# Side-chain substitutions in an antibody Fv modelled against a Rhodococcus LuxR family regulator

An arginine near the start of a target helix lay where the two antibody chains met, contacted by loops from both. The target was a LuxR family transcriptional regulator from Rhodococcus, possibly a single domain of it, and the binder was an antibody Fv. All structures and outcomes were computed rather than measured, with each effect drawn from a comparison of modelled interfaces.

Target sequence: MTTASLDHLRPPQIHAVPGQAHPMARGLRRPHLSPREIEVLLHWLRCDSKNEVAAGLFLSIGTVNTHLARIRTKYRDVGRSAPTKAALVARAVQDGLIELHEL

Starting Fv: VH: QVQLPESGPRLVKPSETLSLTCSVSGESVSSISSWWTWIRQHPGKGLEWIGNILGRRYTDYSPSLKTRLTISIDTSKNQFYLRLNSATAADTAVYYCARYGVPPTPSKINRLAMDVWGQGTTVTVSS VL: DIVMTQSPLSLPVTPGEPASISCRSSQSLLDSDGYSDLDWYLQKPGQSPQLLIYLASNRFSGVPDRFSGSGSGTYFTLKISRVEAEDVGVYYCMQSLDIPFTFGQGTKVEIK

Folding the sequences together gives this model.
Amino acid sequence: MTTASLDHLRPPQIHAVPGQAHPMARGLRRPHLSPREIEVLLHWLRCDSKNEVAAGLFLSIGTVNTHLARIRTKYRDVGRSAPTKAALVARAVQDGLIELHEL
Amino acid sequence: QVQLPESGPRLVKPSETLSLTCSVSGESVSSISSWWTWIRQHPGKGLEWIGNILGRRYTDYSPSLKTRLTISIDTSKNQFYLRLNSATAADTAVYYCARYGVPPTPSKINRLAMDVWGQGTTVTVSS
Amino acid sequence: DIVMTQSPLSLPVTPGEPASISCRSSQSLLDSDGYSDLDWYLQKPGQSPQLLIYLASNRFSGVPDRFSGSGSGTYFTLKISRVEAEDVGVYYCMQSLDIPFTFGQGTKVEIK
Repeated sequence: MTTASLDHLRPPQIHAVPGQAHPMARGLRRPHLSPREIEVLLHWLRCDSKNEVAAGLFLSIGTVNTHLARIRTKYRDVGRSAPTKAALVARAVQDGLIELHEL
Repeated sequence: QVQLPESGPRLVKPSETLSLTCSVSGESVSSISSWWTWIRQHPGKGLEWIGNILGRRYTDYSPSLKTRLTISIDTSKNQFYLRLNSATAADTAVYYCARYGVPPTPSKINRLAMDVWGQGTTVTVSS
Repeated sequence: DIVMTQSPLSLPVTPGEPASISCRSSQSLLDSDGYSDLDWYLQKPGQSPQLLIYLASNRFSGVPDRFSGSGSGTYFTLKISRVEAEDVGVYYCMQSLDIPFTFGQGTKVEIK
């Protein structure tokens, strides 16, 4: 990676931010995550443990694991595999779900 | 309590951009706990979901409007916006903003609903 | 798109009597955690919509006990045990399982 900015990590948008060109905007496929999957993902990225996610969302650990597995499958199906938490952070930043300074 | 007044021009000429603002008080618009939503209602008709935004730039758009539609936020003003390009008479409607978030309730159900709505603003697209 | 179909579209009622509104979806709204992603909204005359019931059966804060929701999967019912004058307006079901979120056509409840 040779750029001084993280513009290429931003997800594609329907209407590009004025005055910017994002080389990845045309090449990134966004997985179709449900609102519930996004809730689980975002809590996971902000928590140190799945127990914290489960407590915050009033879910079992098993249900949290099921949602995370589906999220990973959906990213894999669009060619953007995310097998680790660090990879999921990268995908969330690329897609605009979260910014790096919020972590 | 969360409040969501809408504002913007009530008359838009055909082919111009329909632009609306929702001012959010009582919660940060950039919070990842809630989606900020636009819904419209055509004269004498039911409700139509337009789209929503989570955080700074994660958007979901109605497929029928997607090519003309932008939803965005301004964290410094705590507002979110609707832009609908190339307006036609078919875009004449009452426009609502809404919070799609976890309803405040004693029950432990951490699921989303449209629990706060703006008062609505009528936009007419006419020459 | 998931199509939501309400019945009836018009429902004149006498105050004190029960009312029942149905909502059908073109596909199951059952989510992976066992809830159905079906909400009910009321739009009173001249007002914006307000949440009544979420996840098929959960009353929103401040909604009177006379409102109840039931159903799962593809068929849902909103019941008002004793209609009051303040209950007039248009009732909408909405699914939030998948985008685009879609509403039923609305059921107009009015006093006879």

Numbering runs sequentially along each chain, not by an antibody scheme. Binder residues are marked VH or VL, and unmarked residues belong to the target. Each mutant was built on, and compared with, the current lead, initially the starting Fv.

## VH K108P

With VH K108P in place, predicted binding was about the same as for the starting Fv. VH Lys108, in CDR-H3, rested against Phe58 in a target loop, and proline did likewise. The lysine's charge therefore seemed to add little. The substitution was not kept.

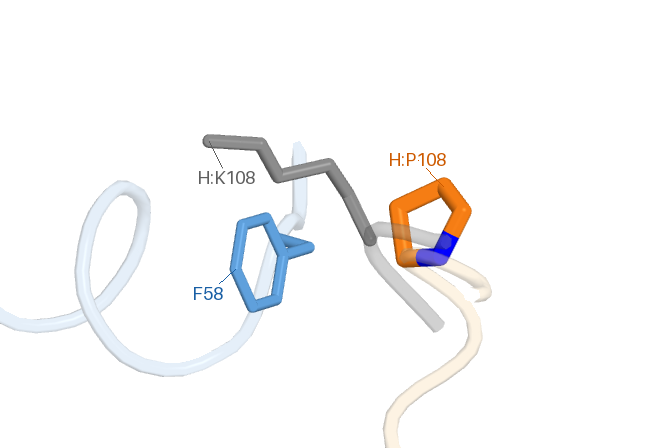
VH K108P beside target Phe58, with the old side chain gray, the new one orange and target residues blue. Here and below, any dashes link polar atoms that lie close in one sampled model; only those that persist from model to model count as bonds in the text.

## VH N110V

VH N110V appeared to boost binding in the model and became the current lead. VH Asn110, in CDR-H3, had touched Leu57 and Phe58, hydrogen-bonded to the Gly56 backbone and used its own backbone to bond to Arg36. Valine kept only the Leu57 and Phe58 contacts, and VH Arg56 stopped packing against Glu99. A nonpolar side chain probably suited this hydrophobic patch well enough to outweigh those losses.

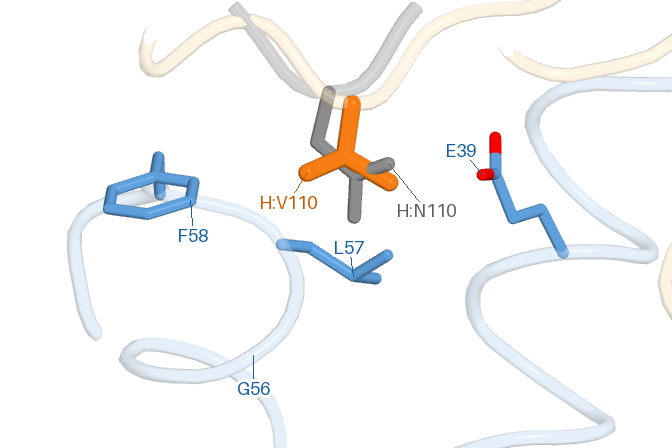
VH N110V with target Glu39, Gly56, Leu57 and Phe58.

## VH Y100W

VH Y100W was a predicted regression from the current lead and was discarded. Both aromatic residues lay against Pro35 from CDR-H3, but with tryptophan the binder shifted. VL Asp31 gained a hydrogen bond to Ser34 while approaching the like-charged Glu37, and contacts from VH Tyr58 to Gly96 and VH Val110 to Phe58 disappeared. The larger ring may have fitted only by displacing the Fv.

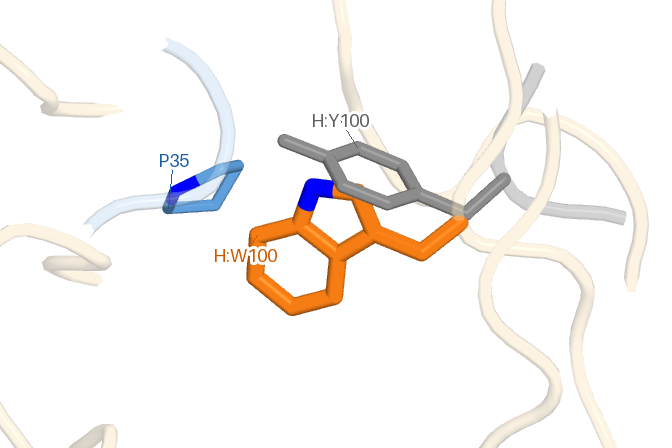
VH Y100W beside target Pro35.

## VH D60E

Modelling VH D60E suggested far poorer binding, and it was dropped. VH Asp60, in CDR-H2, formed a salt bridge with Arg30, whereas the glutamate mutant could not be placed reliably on the target. Since the charge was conserved, the extra methylene presumably spoiled a closely spaced pairing.

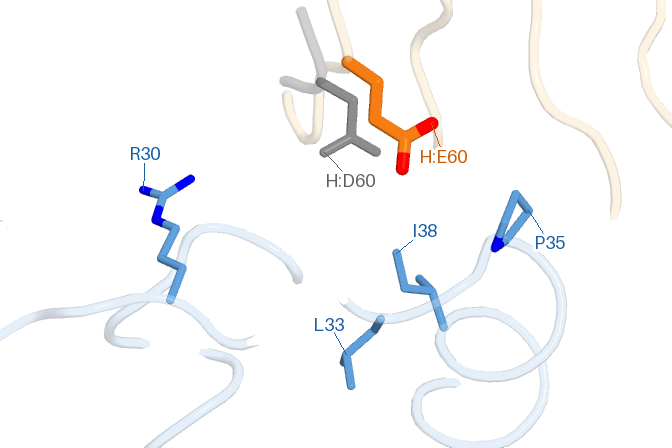
VH D60E with target Arg30, Leu33, Pro35 and Ile38.

## VH W35Y

The predicted interface for VH W35Y was far worse than that of the current lead, which stood. VH Trp35, in CDR-H1, packed against the helical Ile38, and with tyrosine no dependable binding mode emerged. The broad indole may have filled space that a smaller ring with a polar tip could not.

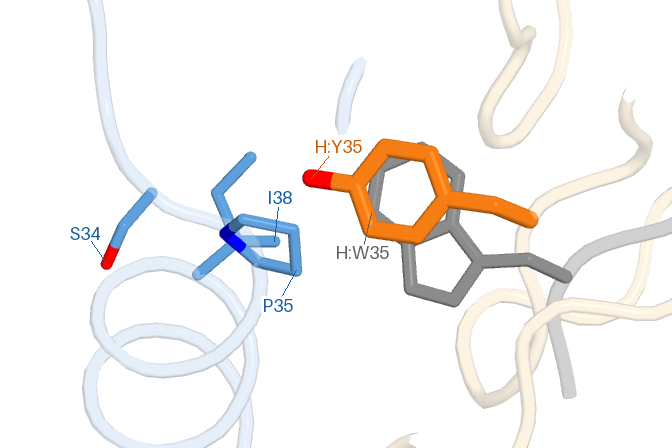
VH W35Y with target Ser34, Pro35 and Ile38.

## VL N58I

VL N58I made the Fv bind better in the prediction and was carried forward. Neither asparagine nor isoleucine at this CDR-L2 position touched the target consistently, so the contacts did not explain the gain.

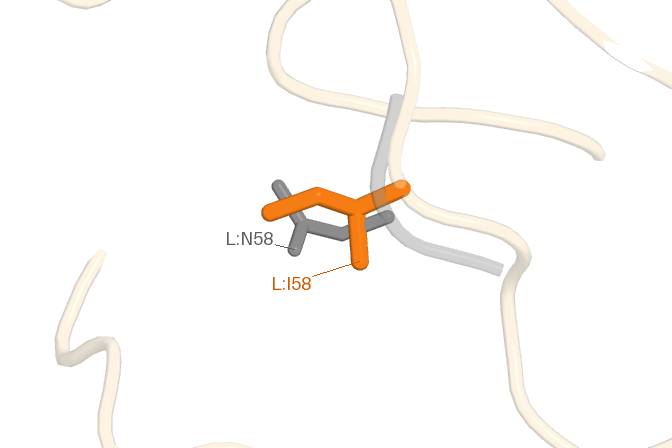
VL N58I, with no target residue close enough to be drawn.

## VL S32V

With VL S32V in place, predicted binding was stronger than for the current lead, and the substitution was retained. VL Ser32, in CDR-L1, had hydrogen-bonded to His67 and Arg70. Valine instead settled against Thr63, Thr66, His67 and Arg70 along one helix. VL Ile99 also reached Pro35, while VL Asp31 lost a salt bridge to Arg70. Although these helical residues are polar, their methyl groups, ring face and aliphatic stem plausibly offered a good seat for a small hydrophobe.

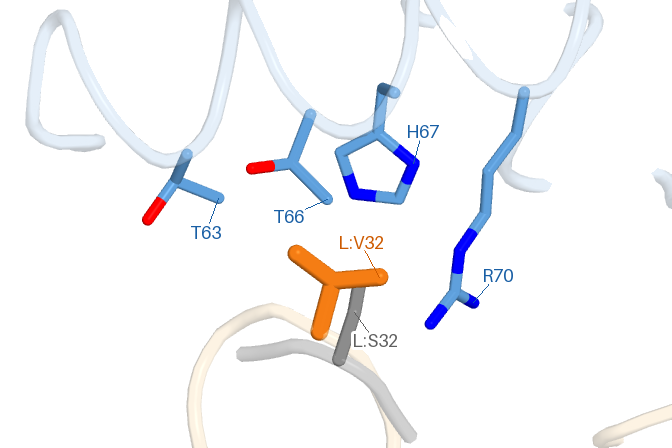
VL S32V with target Thr63, Thr66, His67 and Arg70.

## VH M114L

VH M114L appeared neutral in the model and was not adopted. Neither residue made a lasting target contact from this CDR-H3 position, consistent with a tolerated exchange of similar hydrophobes.

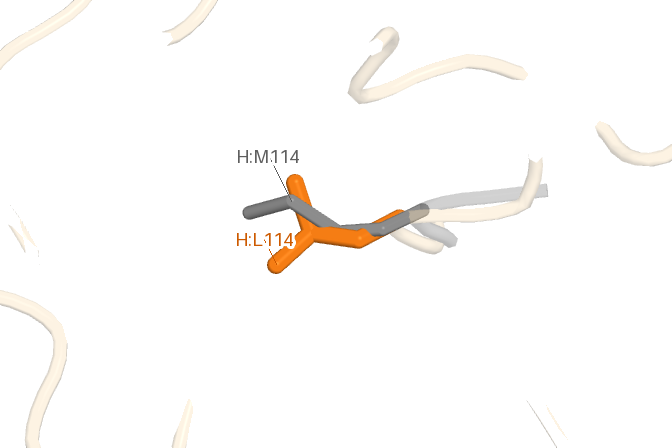
VH M114L, with no target residue near enough to be shown.

## VH R57L + Y58E

VH R57L + Y58E marked a large predicted regression, and the pair was set aside. In CDR-H2, VH Arg57 had touched Gly96 and formed a salt bridge with Glu99. VH Tyr58 had hydrogen-bonded to Arg30 and nestled among Arg30, Ile38, Asp95, Gly96 and Leu97. The mutant had no trustworthy docked structure. Removing the positive charge, losing the ring or placing an acid near Asp95 could each have contributed, but the two substitutions could not be separated.

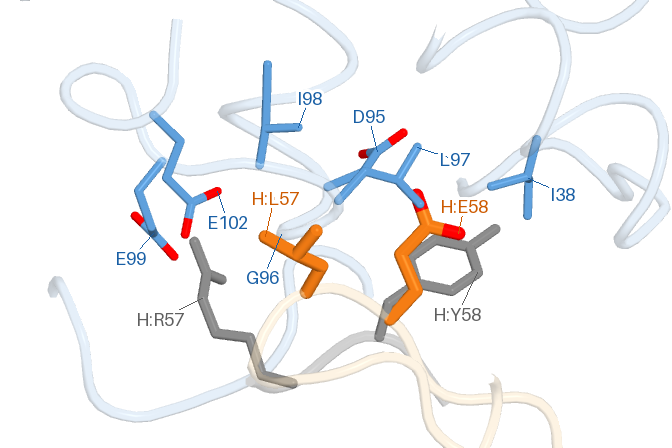
VH R57L + Y58E laid onto the earlier design's pose, with target Ile38, Asp95 through Glu99, and Glu102.

## VL D33N

Modelling VL D33N pointed to much poorer binding, so the current lead remained. VL Asp33, in CDR-L1, formed a salt bridge with Arg36 and touched Leu59. Asparagine, similar in size but uncharged, left the complex without a well-defined arrangement. This implicated the negative charge, which may also have offset the closeness of VH Arg111 to Arg36.

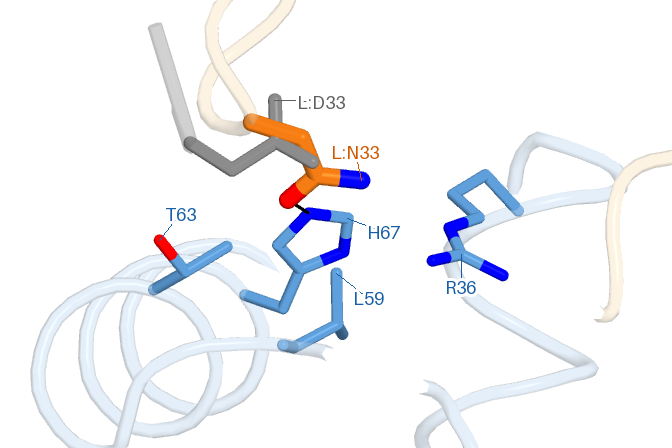
VL D33N with target Arg36, Leu59, Thr63 and His67.

## VH K108P on the current lead

The predicted interface for VH K108P, now tested with the three retained substitutions, was about equal to that of the current lead. Proline again took over the lysine's contact with Phe58, although VH Val110 lost its own contact with that ring. The position seemed tolerant, and lysine stayed.

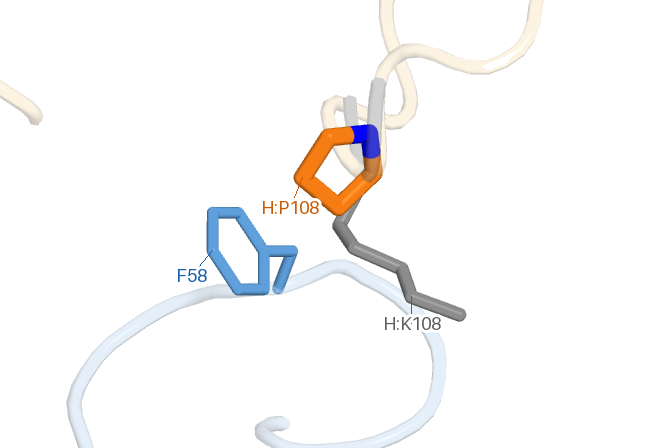
VH K108P next to target Phe58.

## VL D31S + V32T

VL D31S + V32T made the Fv bind far worse in the prediction and was not pursued. VL Asp31 had only grazed Arg36 and His67, while VL Val32 lay against the helix from Thr63 to Arg70. The model could not settle on a placement for the mutant. Losing an acid near the target's arginines or adding a hydroxyl to the packing surface might have been responsible, but neither was tested alone.

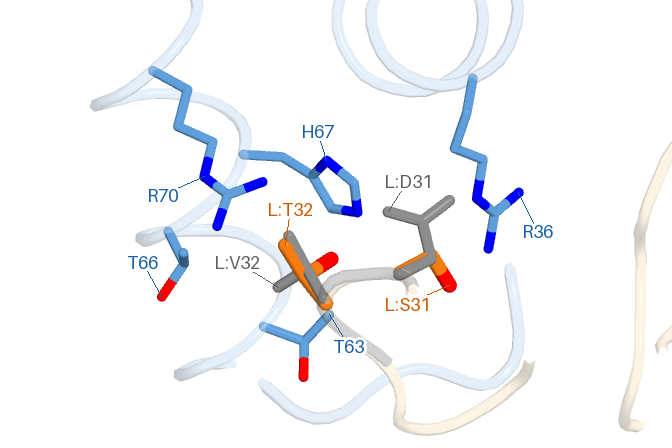
VL D31S + V32T laid onto the earlier design's pose, with target Arg36, Thr63, Thr66, His67 and Arg70.

## VL L97G

With VL L97G in place, predicted binding was essentially unchanged, and leucine was kept. Either residue merely brushed Ser34 from CDR-L3, suggesting that the side chain contributed little. Elsewhere, VL Asp31 regained its salt bridge to Arg70 and VH Ile32 lost contact with Arg46.

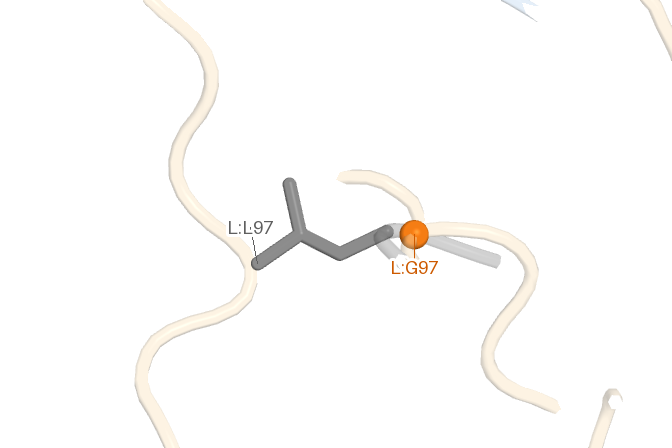
VL L97G, with no target residue close enough to appear.

## VH Y58H

VH Y58H appeared to compromise binding severely in the model and was discarded. Histidine still reached Ile38 and Leu97 but lacked the tyrosine's contacts with Arg30, Asp95 and Gly96, including the hydrogen bond to Arg30. The salt bridge from VH Asp60 to Arg30 also disappeared. The longer phenolic side chain probably both filled this site and held Arg30 in position for the aspartate.

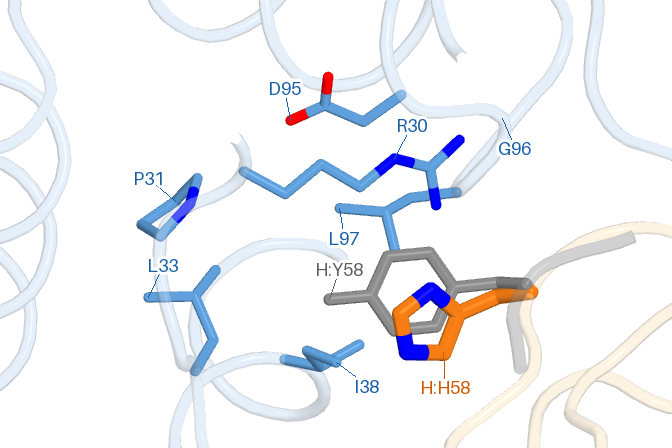
VH Y58H with target Arg30, Pro31, Leu33, Ile38, Asp95, Gly96 and Leu97.

## VL F101L

VL F101L represented no predicted change from the current lead and was not retained. VL Phe101, in CDR-L3, leaned on Pro35, whereas leucine made no persistent target contact. That packing seemed dispensable, perhaps because VH Tyr100 and VL Ile99 also covered the proline.

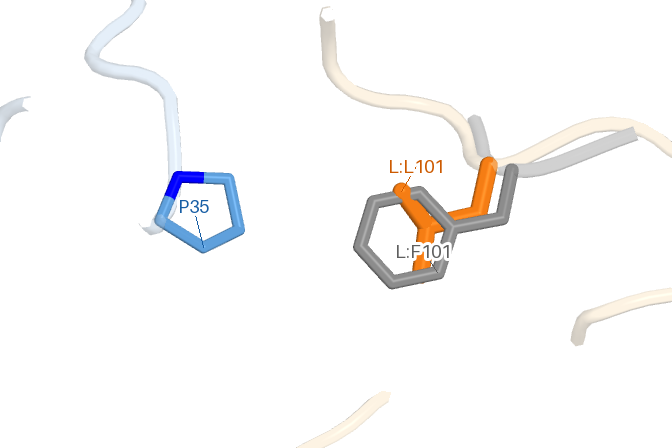
VL F101L beside target Pro35.

## VL D33Y

Modelling VL D33Y indicated far poorer binding, and it was dropped. Tyrosine removed the carboxylate that had paired with Arg36, added bulk near Leu59 and yielded no credible docked arrangement. As with asparagine, the missing charge was a likely cause, possibly compounded here by crowding.

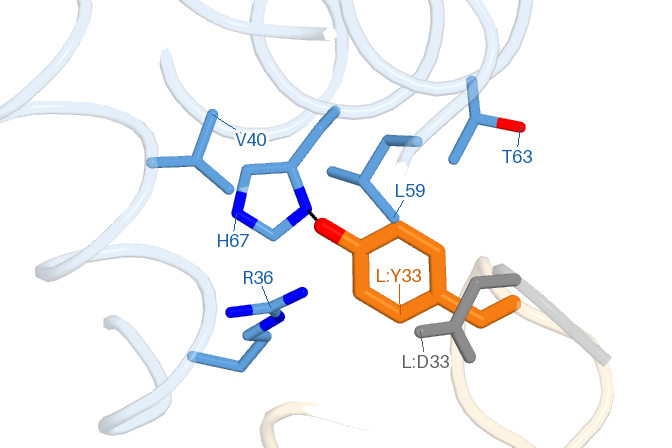
VL D33Y with target Arg36, Val40, Leu59, Thr63 and His67.

## VH K108P + VL D33E

The predicted interface for VH K108P + VL D33E was better than that of the current lead, and both substitutions were kept. VL Glu33 preserved the Arg36 salt bridge and the Leu59 contact, and also reached Thr63 and His67, hydrogen-bonding to the latter. VH Pro108 lay against Phe58 as lysine had, while VH Val110 lost that contact. Because proline alone had been neutral in the same background, the longer acid probably supplied the gain, although it was never tested singly.

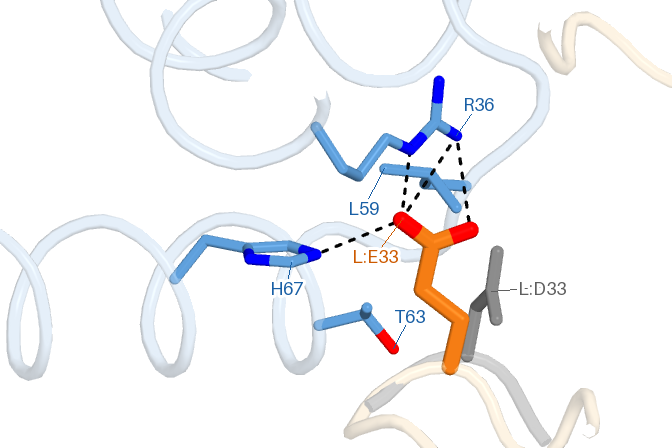
VL D33E with target Arg36, Leu59, Thr63 and His67.

## The final design

The best design overall carried VH K108P + N110V and VL S32V + D33E + N58I. Its interface was modelled with confidence, and its predicted binding was far better than that of the starting Fv.

Final Fv: VH: QVQLPESGPRLVKPSETLSLTCSVSGESVSSISSWWTWIRQHPGKGLEWIGNILGRRYTDYSPSLKTRLTISIDTSKNQFYLRLNSATAADTAVYYCARYGVPPTPSPIVRLAMDVWGQGTTVTVSS VL: DIVMTQSPLSLPVTPGEPASISCRSSQSLLDVEGYSDLDWYLQKPGQSPQLLIYLASIRFSGVPDRFSGSGSGTYFTLKISRVEAEDVGVYYCMQSLDIPFTFGQGTKVEIK

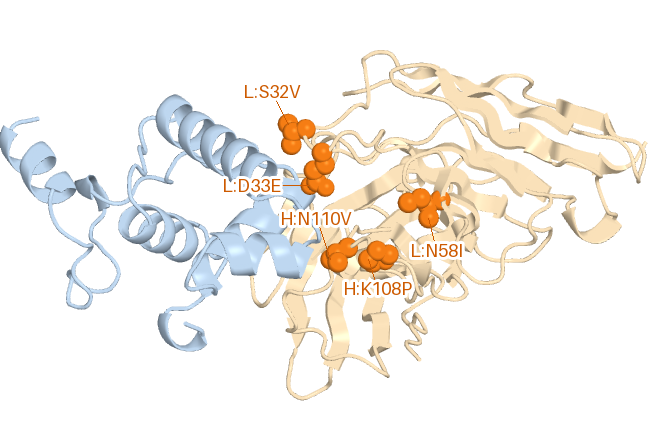
The whole final complex, with the target pale blue, the binder pale orange and side chains that differ from the start as orange spheres.

## What the predictions favored at this site

The predictions favored an acid facing each of two target arginines. Arg30 was best served by the short VH Asp60, supported by VH Tyr58, which also packed against Ile38 and Asp95 through Leu97. Arg36 called for a negative charge at VL position 33, where glutamate could also reach His67.

Nonpolar surfaces were best matched by size, with VH Trp35 against Ile38, VH Tyr100 against Pro35, VH Val110 against Leu57 and VL Val32 against the helix bearing Thr66, His67 and Arg70. Both valines were preferred over hydrogen-bonding residues. VL Ile58 was favored without an evident contact, while VH positions 108 and 114 and VL positions 97 and 101 tolerated the substitutions tried.

The predictions argued against neutralizing VL position 33, lengthening VH Asp60, shrinking the rings at VH positions 35 and 58, and enlarging the ring at VH position 100. VH R57L + Y58E and VL D31S + V32T were also disfavored, though only as pairs.